Student: The target is the carbon storage regulator from Pseudomonas.

Target sequence: MMILLDPGSGLAVNPQDISTMRIDQVQSYEGVVLLLQIRMRTGEQLTISGHRDRPVSLLHKQLLEAK

Starting antibody Fv: VH: EVQLVESGGGLVQPGGSLRLSCAASGFTVSRSRMNWVRQAPGKGLEWVGEIFPIFLSSTTHYAESVKGRFTISRDDSKNSLYLQMNSLKTEDTAVYYCARFPLLLLSPMGEEENKSPWGQGTTVTVSS VL: DIVMTQTPLSLSVTPGQPASISCKSSQSLLFSDGRSILNWVLQKPGQSPQRLIYEASKRSSGVPDRFSGSGSGTDFTLKISRVEAEDVGVYYCMQTLRLPTFGQGTKLEIK

In silico complex, binder last:
Amino acid sequence: MMILLDPGSGLAVNPQDISTMRIDQVQSYEGVVLLLQIRMRTGEQLTISGHRDRPVSLLHKQLLEAK
Amino acid sequence: EVQLVESGGGLVQPGGSLRLSCAASGFTVSRSRMNWVRQAPGKGLEWVGEIFPIFLSSTTHYAESVKGRFTISRDDSKNSLYLQMNSLKTEDTAVYYCARFPLLLLSPMGEEENKSPWGQGTTVTVSS
Amino acid sequence: DIVMTQTPLSLSVTPGQPASISCKSSQSLLFSDGRSILNWVLQKPGQSPQRLIYEASKRSSGVPDRFSGSGSGTDFTLKISRVEAEDVGVYYCMQTLRLPTFGQGTKLEIK
């Protein structure tokens, strides 16, 4: 089952192909931004920032539950 | 390995326009905090502007001396950074460098492998 | 904007002798995790800039251990324990906590 990571680009992944995930924090000038860091089994690194309708914590939880 | 190469410099009259390019290899520009820095003849380094990674909404910021005249963009398919310079003044005469500066990650893991490459520079001369 | 002030602006050193460069920022460079977001950059004659030190005291890859950085908050120092001929150039402190800014530069010469 594919999970949409980024609505704007349509980027989606199969959660079974994820090797590791973590949430990082990066400081922008306007404040802290949460980043979902995803490493695919292929070694590919994906980085997703939150959007107004789906924060990265919710996306992280969805990916964990879809496994 | 990690490399930045600027191009597009040249001689231009005051009020003219010029577009500089910076081709990157060994890392992904769209995931990086990219910067333009300039150095007028015989002077020190002056920051010109930056563009943040795509996951930080590609936000741009500029030095007051160039705000409204210069625009930073990138082309992710070419892994390249651009500086569009309009309404050029003689004071804009400089060597222009592109550079990657680190993001401010709050993770406990510092990034010891974070290289901060600079290009070799491209010269812009604004003269009548 | 954070103003970076270097002293001295010029330094002439006998080979093998130490050198020290001071950098002061108009605002604290402390990040929320206690790191100071201060860099030291060297531009050798005819070359592009290269980073020597990041986070006030960490050496970039390939930088000899005779270069050391210290300080925190607003006051920072770059030290070269034994200056060599290849160390000539202009040294800049630079902060990247906010909109990046540079010190005026310190020109190091061999006498």
């Amino acid at each position: 089952m594919m999970i949409l990571l980024d609505p704007g680009s349509g980027l989606a992944v199969n959660p079974q192909d994820i090797s590791t995930m973590r949430i990082d924090q990066v400081q922008s000038y306007e404040g802290v931004v949460l980043l979902l860091q995803i490493r695919m089994r292929t070694g590919e690194q994906l980085t997703i920032s939150g959007h107004r309708d789906r924060p990265v914590s919710l996306l992280h939880k969805q990916l964990l539950e879809a496994k | 390995e990690v490399q930045l190469v600027e191009s597009g410099g040249g001689l231009v009259q005051p009020g003219g326009s010029l577009r500089l390019s910076c081709a990157a290899s060994g890392f992904t520009v769209s995931r990086s905090r990219m910067n333009w820095v300039r150095q007028a003849p015989g002077k020190g380094l002056e920051w010109v502007g930056e563009i943040f990674p795509i996951f930080l909404s590609s936000t741009t910021h500029y030095a007051e001396s160039v705000k409204g005249r210069f625009t930073i963009s990138r082309d992710d398919s070419k892994n390249s950074l651009y500086l569009q310079m309009n309404s050029l003044k003689t004071e804009d005469t400089a060597v222009y460098y592109c550079a990657r500066f680190p993001l401010l990650l709050l993770s406990p893991m510092g990034e010891e492998e974070n290289k901060s490459p600079w290009g070799q520079g491209t010269t812009v001369t604004v003269s009548s | 904007d954070i103003v970076m002030t270097q002293t001295p602006l010029s330094l002439s050193v006998t080979p093998g002798q130490p050198a020290s460069i001071s950098c002061k920022s108009s605002q604290s460079l402390l990040f929320s995790d206690g790191r100071s977001i201060l860099n030291w950059v060297l531009q050798k004659p005819g070359q592009s800039p290269q980073r020597l030190i990041y986070e006030a005291s960490k050496r970039s890859s390939g930088v000899p251990d005779r270069f050391s950085g210290s300080g925190s908050g607003t006051d920072f120092t770059l030290k070269i324990s034994r200056v060599e001929a290849e160390d000539v150039g202009v040294y800049y402190c630079m902060q990247t906590l906010r909109l990046p800014t540079f010190g005026q530069g310190t020109k190091l010469e061999i006498k």

Tutor: All structures and binding outcomes here are computed predictions, with no experiment behind them.

Student: Numbering each chain sequentially, what happens with VH E50F and VH S107R together?

Tutor: Predicted affinity increases, and this mutant becomes the reference. VH Ser107 hydrogen-bonds to target Asp24, whereas arginine packs against it and forms a salt bridge, despite the like charge of target Arg22 nearby. VH Phe50 still touches target Tyr29 but lacks glutamate's hydrogen bond, and VH Arg33 and Phe52 lose their contacts with that tyrosine. The salt bridge may outweigh these losses, but this pair isolates neither substitution.

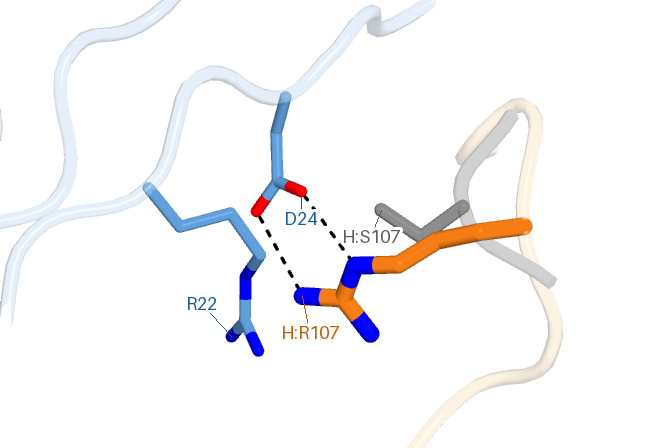
VH S107R is shown with the old side chain in gray, the new one in orange, and target Arg22 and Asp24 in blue. Throughout, dashed lines are the polar contacts of just the one model drawn; the text goes by what most predictions agree on, which may be fewer bonds.

Student: What about adding VH L56Y and VH L104V?

Tutor: That mutant is a far poorer predicted binder. In the reference, VH Leu56 rests against target Val26 and Val33, while VH Leu104 meets target Gln27 through both packing and a backbone hydrogen bond. The mutant cannot be placed reliably on the target, so its contacts offer no explanation.

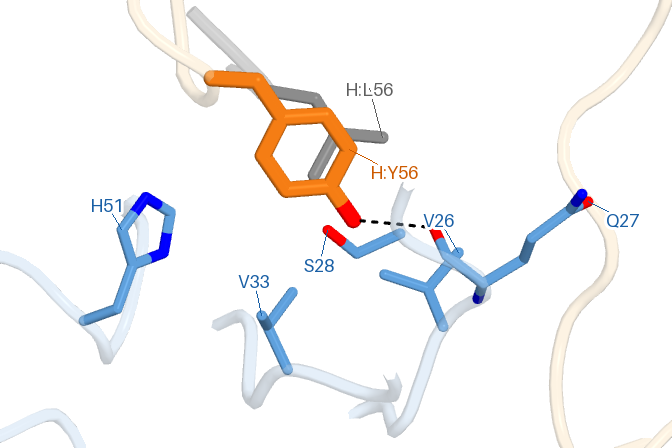
VH L56Y is shown near target Val26, Gln27 and Val33.

Student: How does VH F55N fare?

Tutor: Predicted affinity decreases sharply. VH Phe55, in CDR-H2, lies against target Leu35 and Thr47, and its backbone hydrogen-bonds to target Ser49. Asparagine touches Thr47 and Ser49 but loses Leu35 and that bond, and VH Arg31 also loses its hydrogen bond to target Thr47. A small polar amide probably cannot replace the ring's hydrophobic cover.

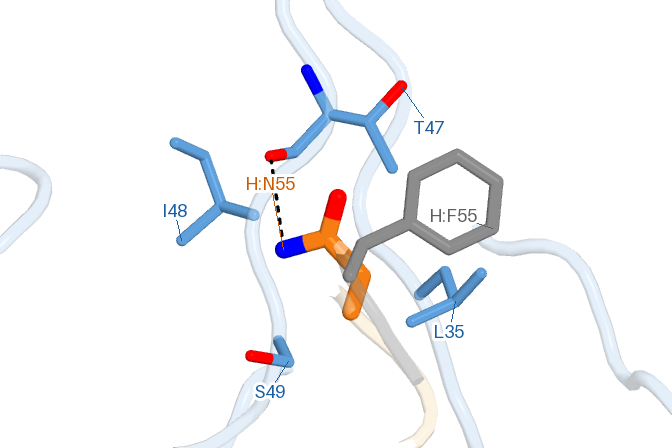
VH F55N is shown with target Leu35, Thr47 and Ser49.

Student: And VH L106S, in CDR-H3?

Tutor: Predicted affinity is about the same, and the reference keeps leucine. Serine gives up the packing against target Gln25 but preserves the backbone-to-backbone hydrogen bond with it. That bond needs no particular side chain, which may explain the tolerance.

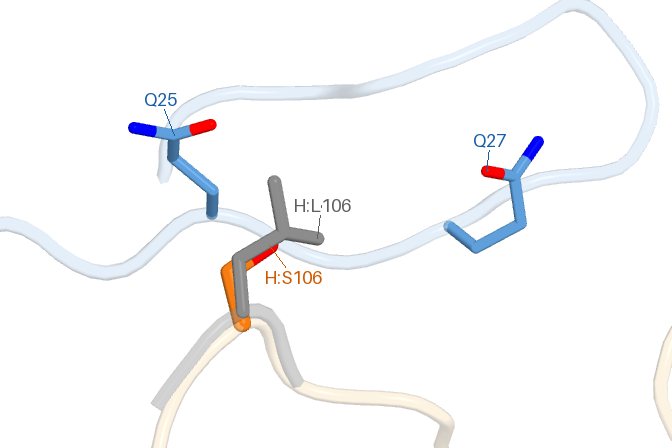
VH L106S appears beside target Gln25 and Gln27.

Student: Suppose VH R31Y is combined with VL L99P.

Tutor: By the model, this mutant is much less likely to bind. In the reference, VH Arg31 touches target Gln45 and hydrogen-bonds to target Thr47. VL Leu99 lies against target Tyr29 and bonds to it through its backbone. Proline lacks a backbone NH and could disturb that arrangement, but there is no dependable model of the complex, and either substitution could be responsible.

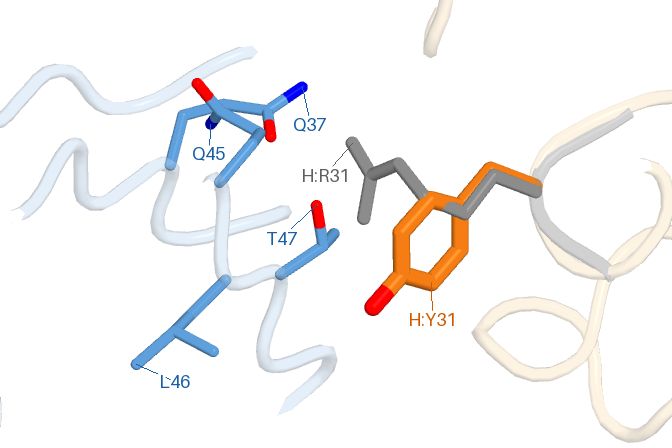
VH R31Y is overlaid on the reference's pose near target Gln37, Gln45 and Thr47.

Student: What does VH R107Q do?

Tutor: It decreases predicted affinity. Glutamine still packs against target Asp24 and makes a backbone hydrogen bond to it, but a neutral side chain cannot keep arginine's salt bridge. This suggests that the positive charge matters.

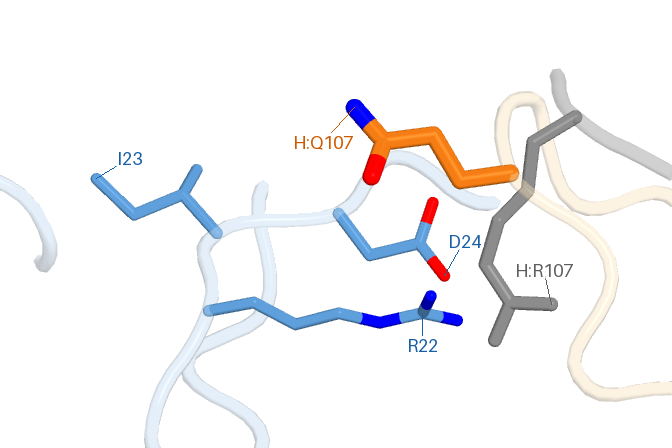
VH R107Q is shown with target Arg22, Ile23 and Asp24.

Student: And VL R98V, in CDR-L3?

Tutor: The result is a poorer predicted binder. VL Arg98 hydrogen-bonds through its backbone to target Tyr29, while valine makes no consistent contact with the target. Valine branches close to the main chain and may shift the loop, so even a backbone bond can depend on the side chain.

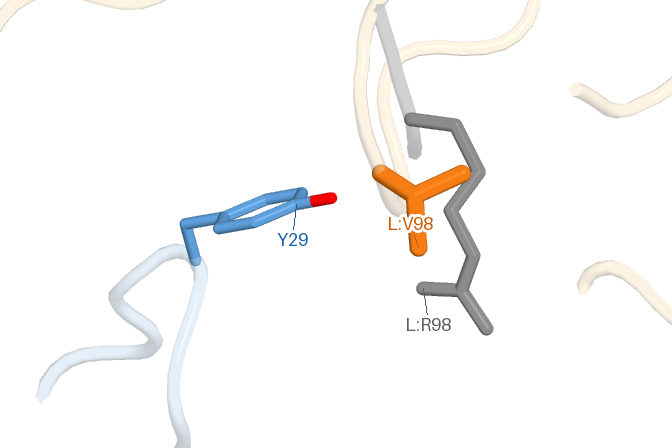
VL R98V appears next to target Tyr29.

Student: What comes of VH L56H?

Tutor: Predicted affinity decreases greatly. The model finds no reliable binding arrangement, so histidine's contacts are unknown. Its polar ring is plausibly a poor substitute for leucine against the hydrophobic target Val26 and Val33.

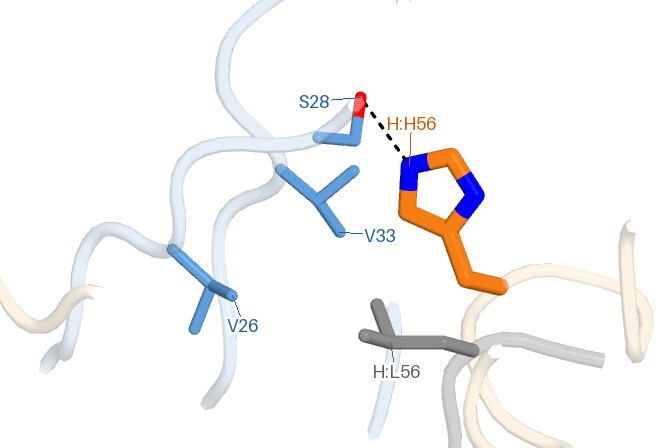
VH L56H is shown with target Val26, Ser28 and Val33.

Student: How about VH L104S?

Tutor: The model rates it far less likely to bind. Serine retains the main-chain hydrogen bond with target Gln27 but loses leucine's packing against that residue. Side-chain bulk therefore seems much more important here than at VH position 106, where the same exchange makes little difference.

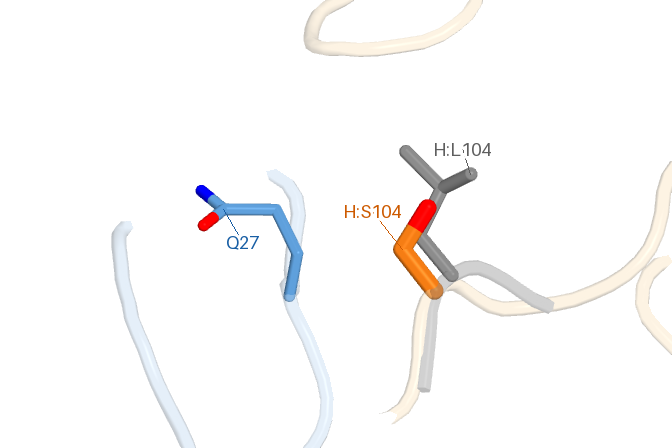
VH L104S appears beside target Gln27.

Student: What if VH R107N comes with VL D33K?

Tutor: Predicted affinity decreases. Asparagine only grazes target Asp24 and Gln25, and the salt bridge is gone, although VH Met109 gains contact with target Arg22. Neither aspartate nor lysine at VL position 33 steadily touches the target. The contacts point toward VH R107N, but the pair cannot establish that.

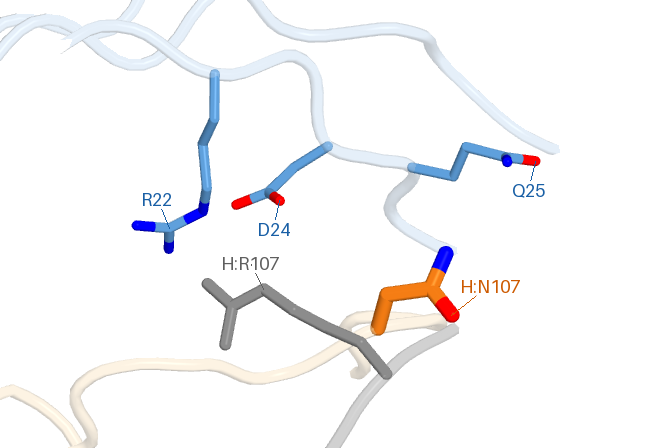
VH R107N is shown with target Arg22, Asp24 and Gln25.

Student: What is the prediction for VH L56W?

Tutor: It is a much poorer predicted binder, with no trustworthy placement on the target. Tryptophan is hydrophobic but much larger and more rigid than leucine, so fitting against target Val26 and Val33 probably depends on shape too.

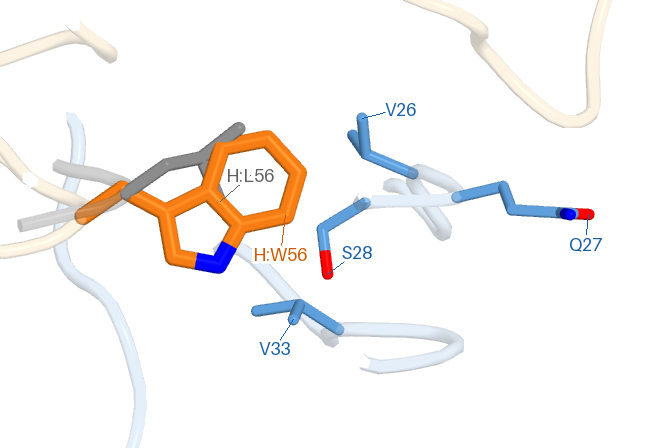
VH L56W is shown near target Val26, Gln27 and Val33.

Student: And VL F31L, in CDR-L1?

Tutor: This mutant is more likely to bind, by the model, and becomes the reference. Leucine packs against target Gln27, as phenylalanine does. Elsewhere, VH Leu106 gains contact with target Val32, while VH Leu103 loses contact with target Val26. The smaller side chain may let CDR-H3 settle differently, but the contacts do not clearly explain the gain.

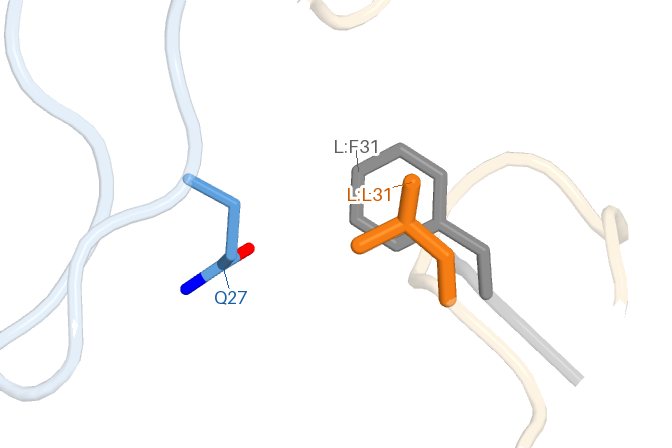
VL F31L appears next to target Gln27.

Student: On that background, what does VH R107N do alone?

Tutor: Predicted affinity decreases. Arginine here lies against target Arg22 and Asp24 and forms the salt bridge with Asp24, whereas asparagine holds no lasting contact. As with glutamine, a neutral amide seems unable to replace the long, charged side chain.

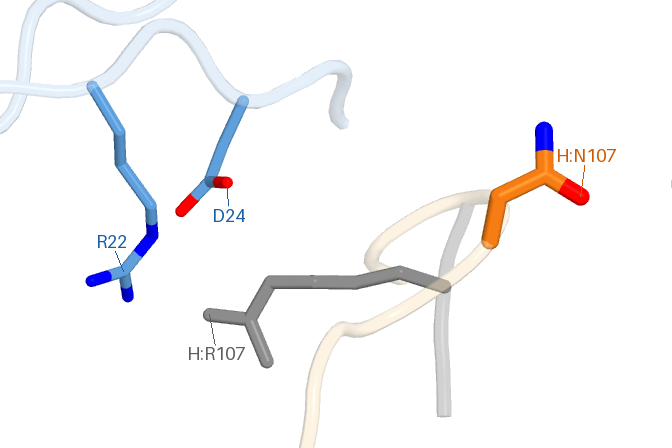
VH R107N is shown with target Arg22 and Asp24.

Student: What about VH F50E, which restores the starting residue?

Tutor: It gives a better predicted binder, which becomes the reference. Glutamate keeps the packing against target Tyr29 and adds a hydrogen bond that phenylalanine cannot make. VH Arg33 and Phe52 regain their contacts with that tyrosine, and VL Arg98 gains a hydrogen bond to its backbone. Glutamate appears to support this whole network, suggesting that the first mutant owes its gain to VH S107R.

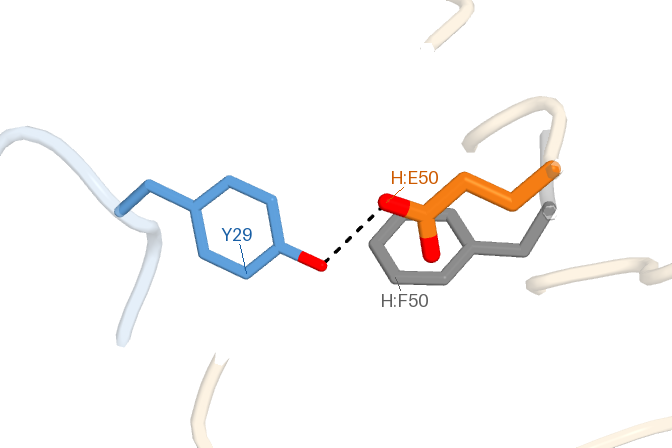
VH F50E appears beside target Tyr29.

Student: And VH E50G together with VH L56Y?

Tutor: Predicted affinity decreases steeply, so the reference stands. Glycine loses glutamate's contacts with target Tyr29, and VL Arg98 loses part of its hold there. VH Tyr56 still lies against target Val26 and Val33, and VH His61 gains a hydrogen bond to target Glu30. Disruption around Tyr29 is a plausible cause, but the two substitutions' effects cannot be separated.

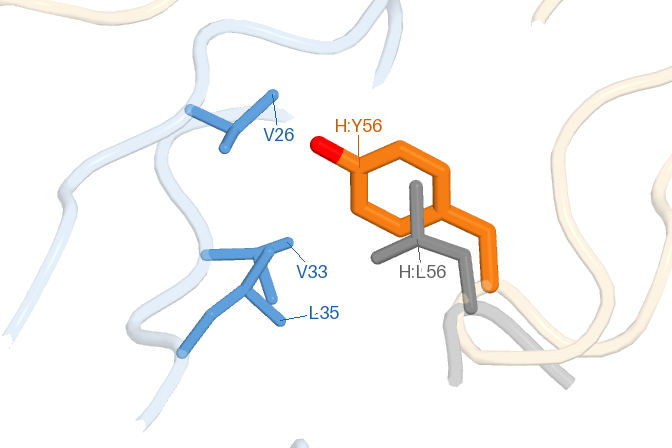
VH L56Y is shown with target Val26, Val33 and Leu35.

Student: Which design ranks best overall?

Tutor: The one carrying VH S107R and VL F31L, with VH Glu50 as at the start. It is a far better predicted binder than the starting design, and its interface is modelled with confidence.

Its sequence is: VH: EVQLVESGGGLVQPGGSLRLSCAASGFTVSRSRMNWVRQAPGKGLEWVGEIFPIFLSSTTHYAESVKGRFTISRDDSKNSLYLQMNSLKTEDTAVYYCARFPLLLLRPMGEEENKSPWGQGTTVTVSS VL: DIVMTQTPLSLSVTPGQPASISCKSSQSLLLSDGRSILNWVLQKPGQSPQRLIYEASKRSSGVPDRFSGSGSGTDFTLKISRVEAEDVGVYYCMQTLRLPTFGQGTKLEIK

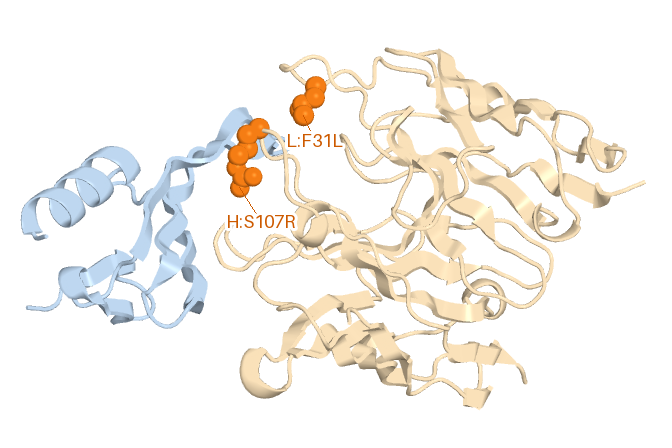
The whole final complex shows the target in pale blue and the binder in pale orange, with side chains that differ from the start as orange spheres.

Student: So what does this target want from a binder?

Tutor: The predictions favor hydrophobic side chains against its strands: VH Phe55 on target Leu35 and Thr47, VH Leu56 on target Val26 and Val33, and VH Leu104 and VL Leu31 on target Gln27. CDR-H3 also pairs its backbone with target Gln25 and Gln27, and VH position 106 tolerates serine. Among polar contacts, they favor a positive VH Arg107 opposite target Asp24, and a hydrogen-bonding VH Glu50 at target Tyr29, a loop residue also held by VL Arg98 and Leu99.

They disfavor rings at VH position 56, small polar side chains at VH positions 55 and 104, neutral amides at VH position 107, phenylalanine at VH position 50, and valine at VL position 98.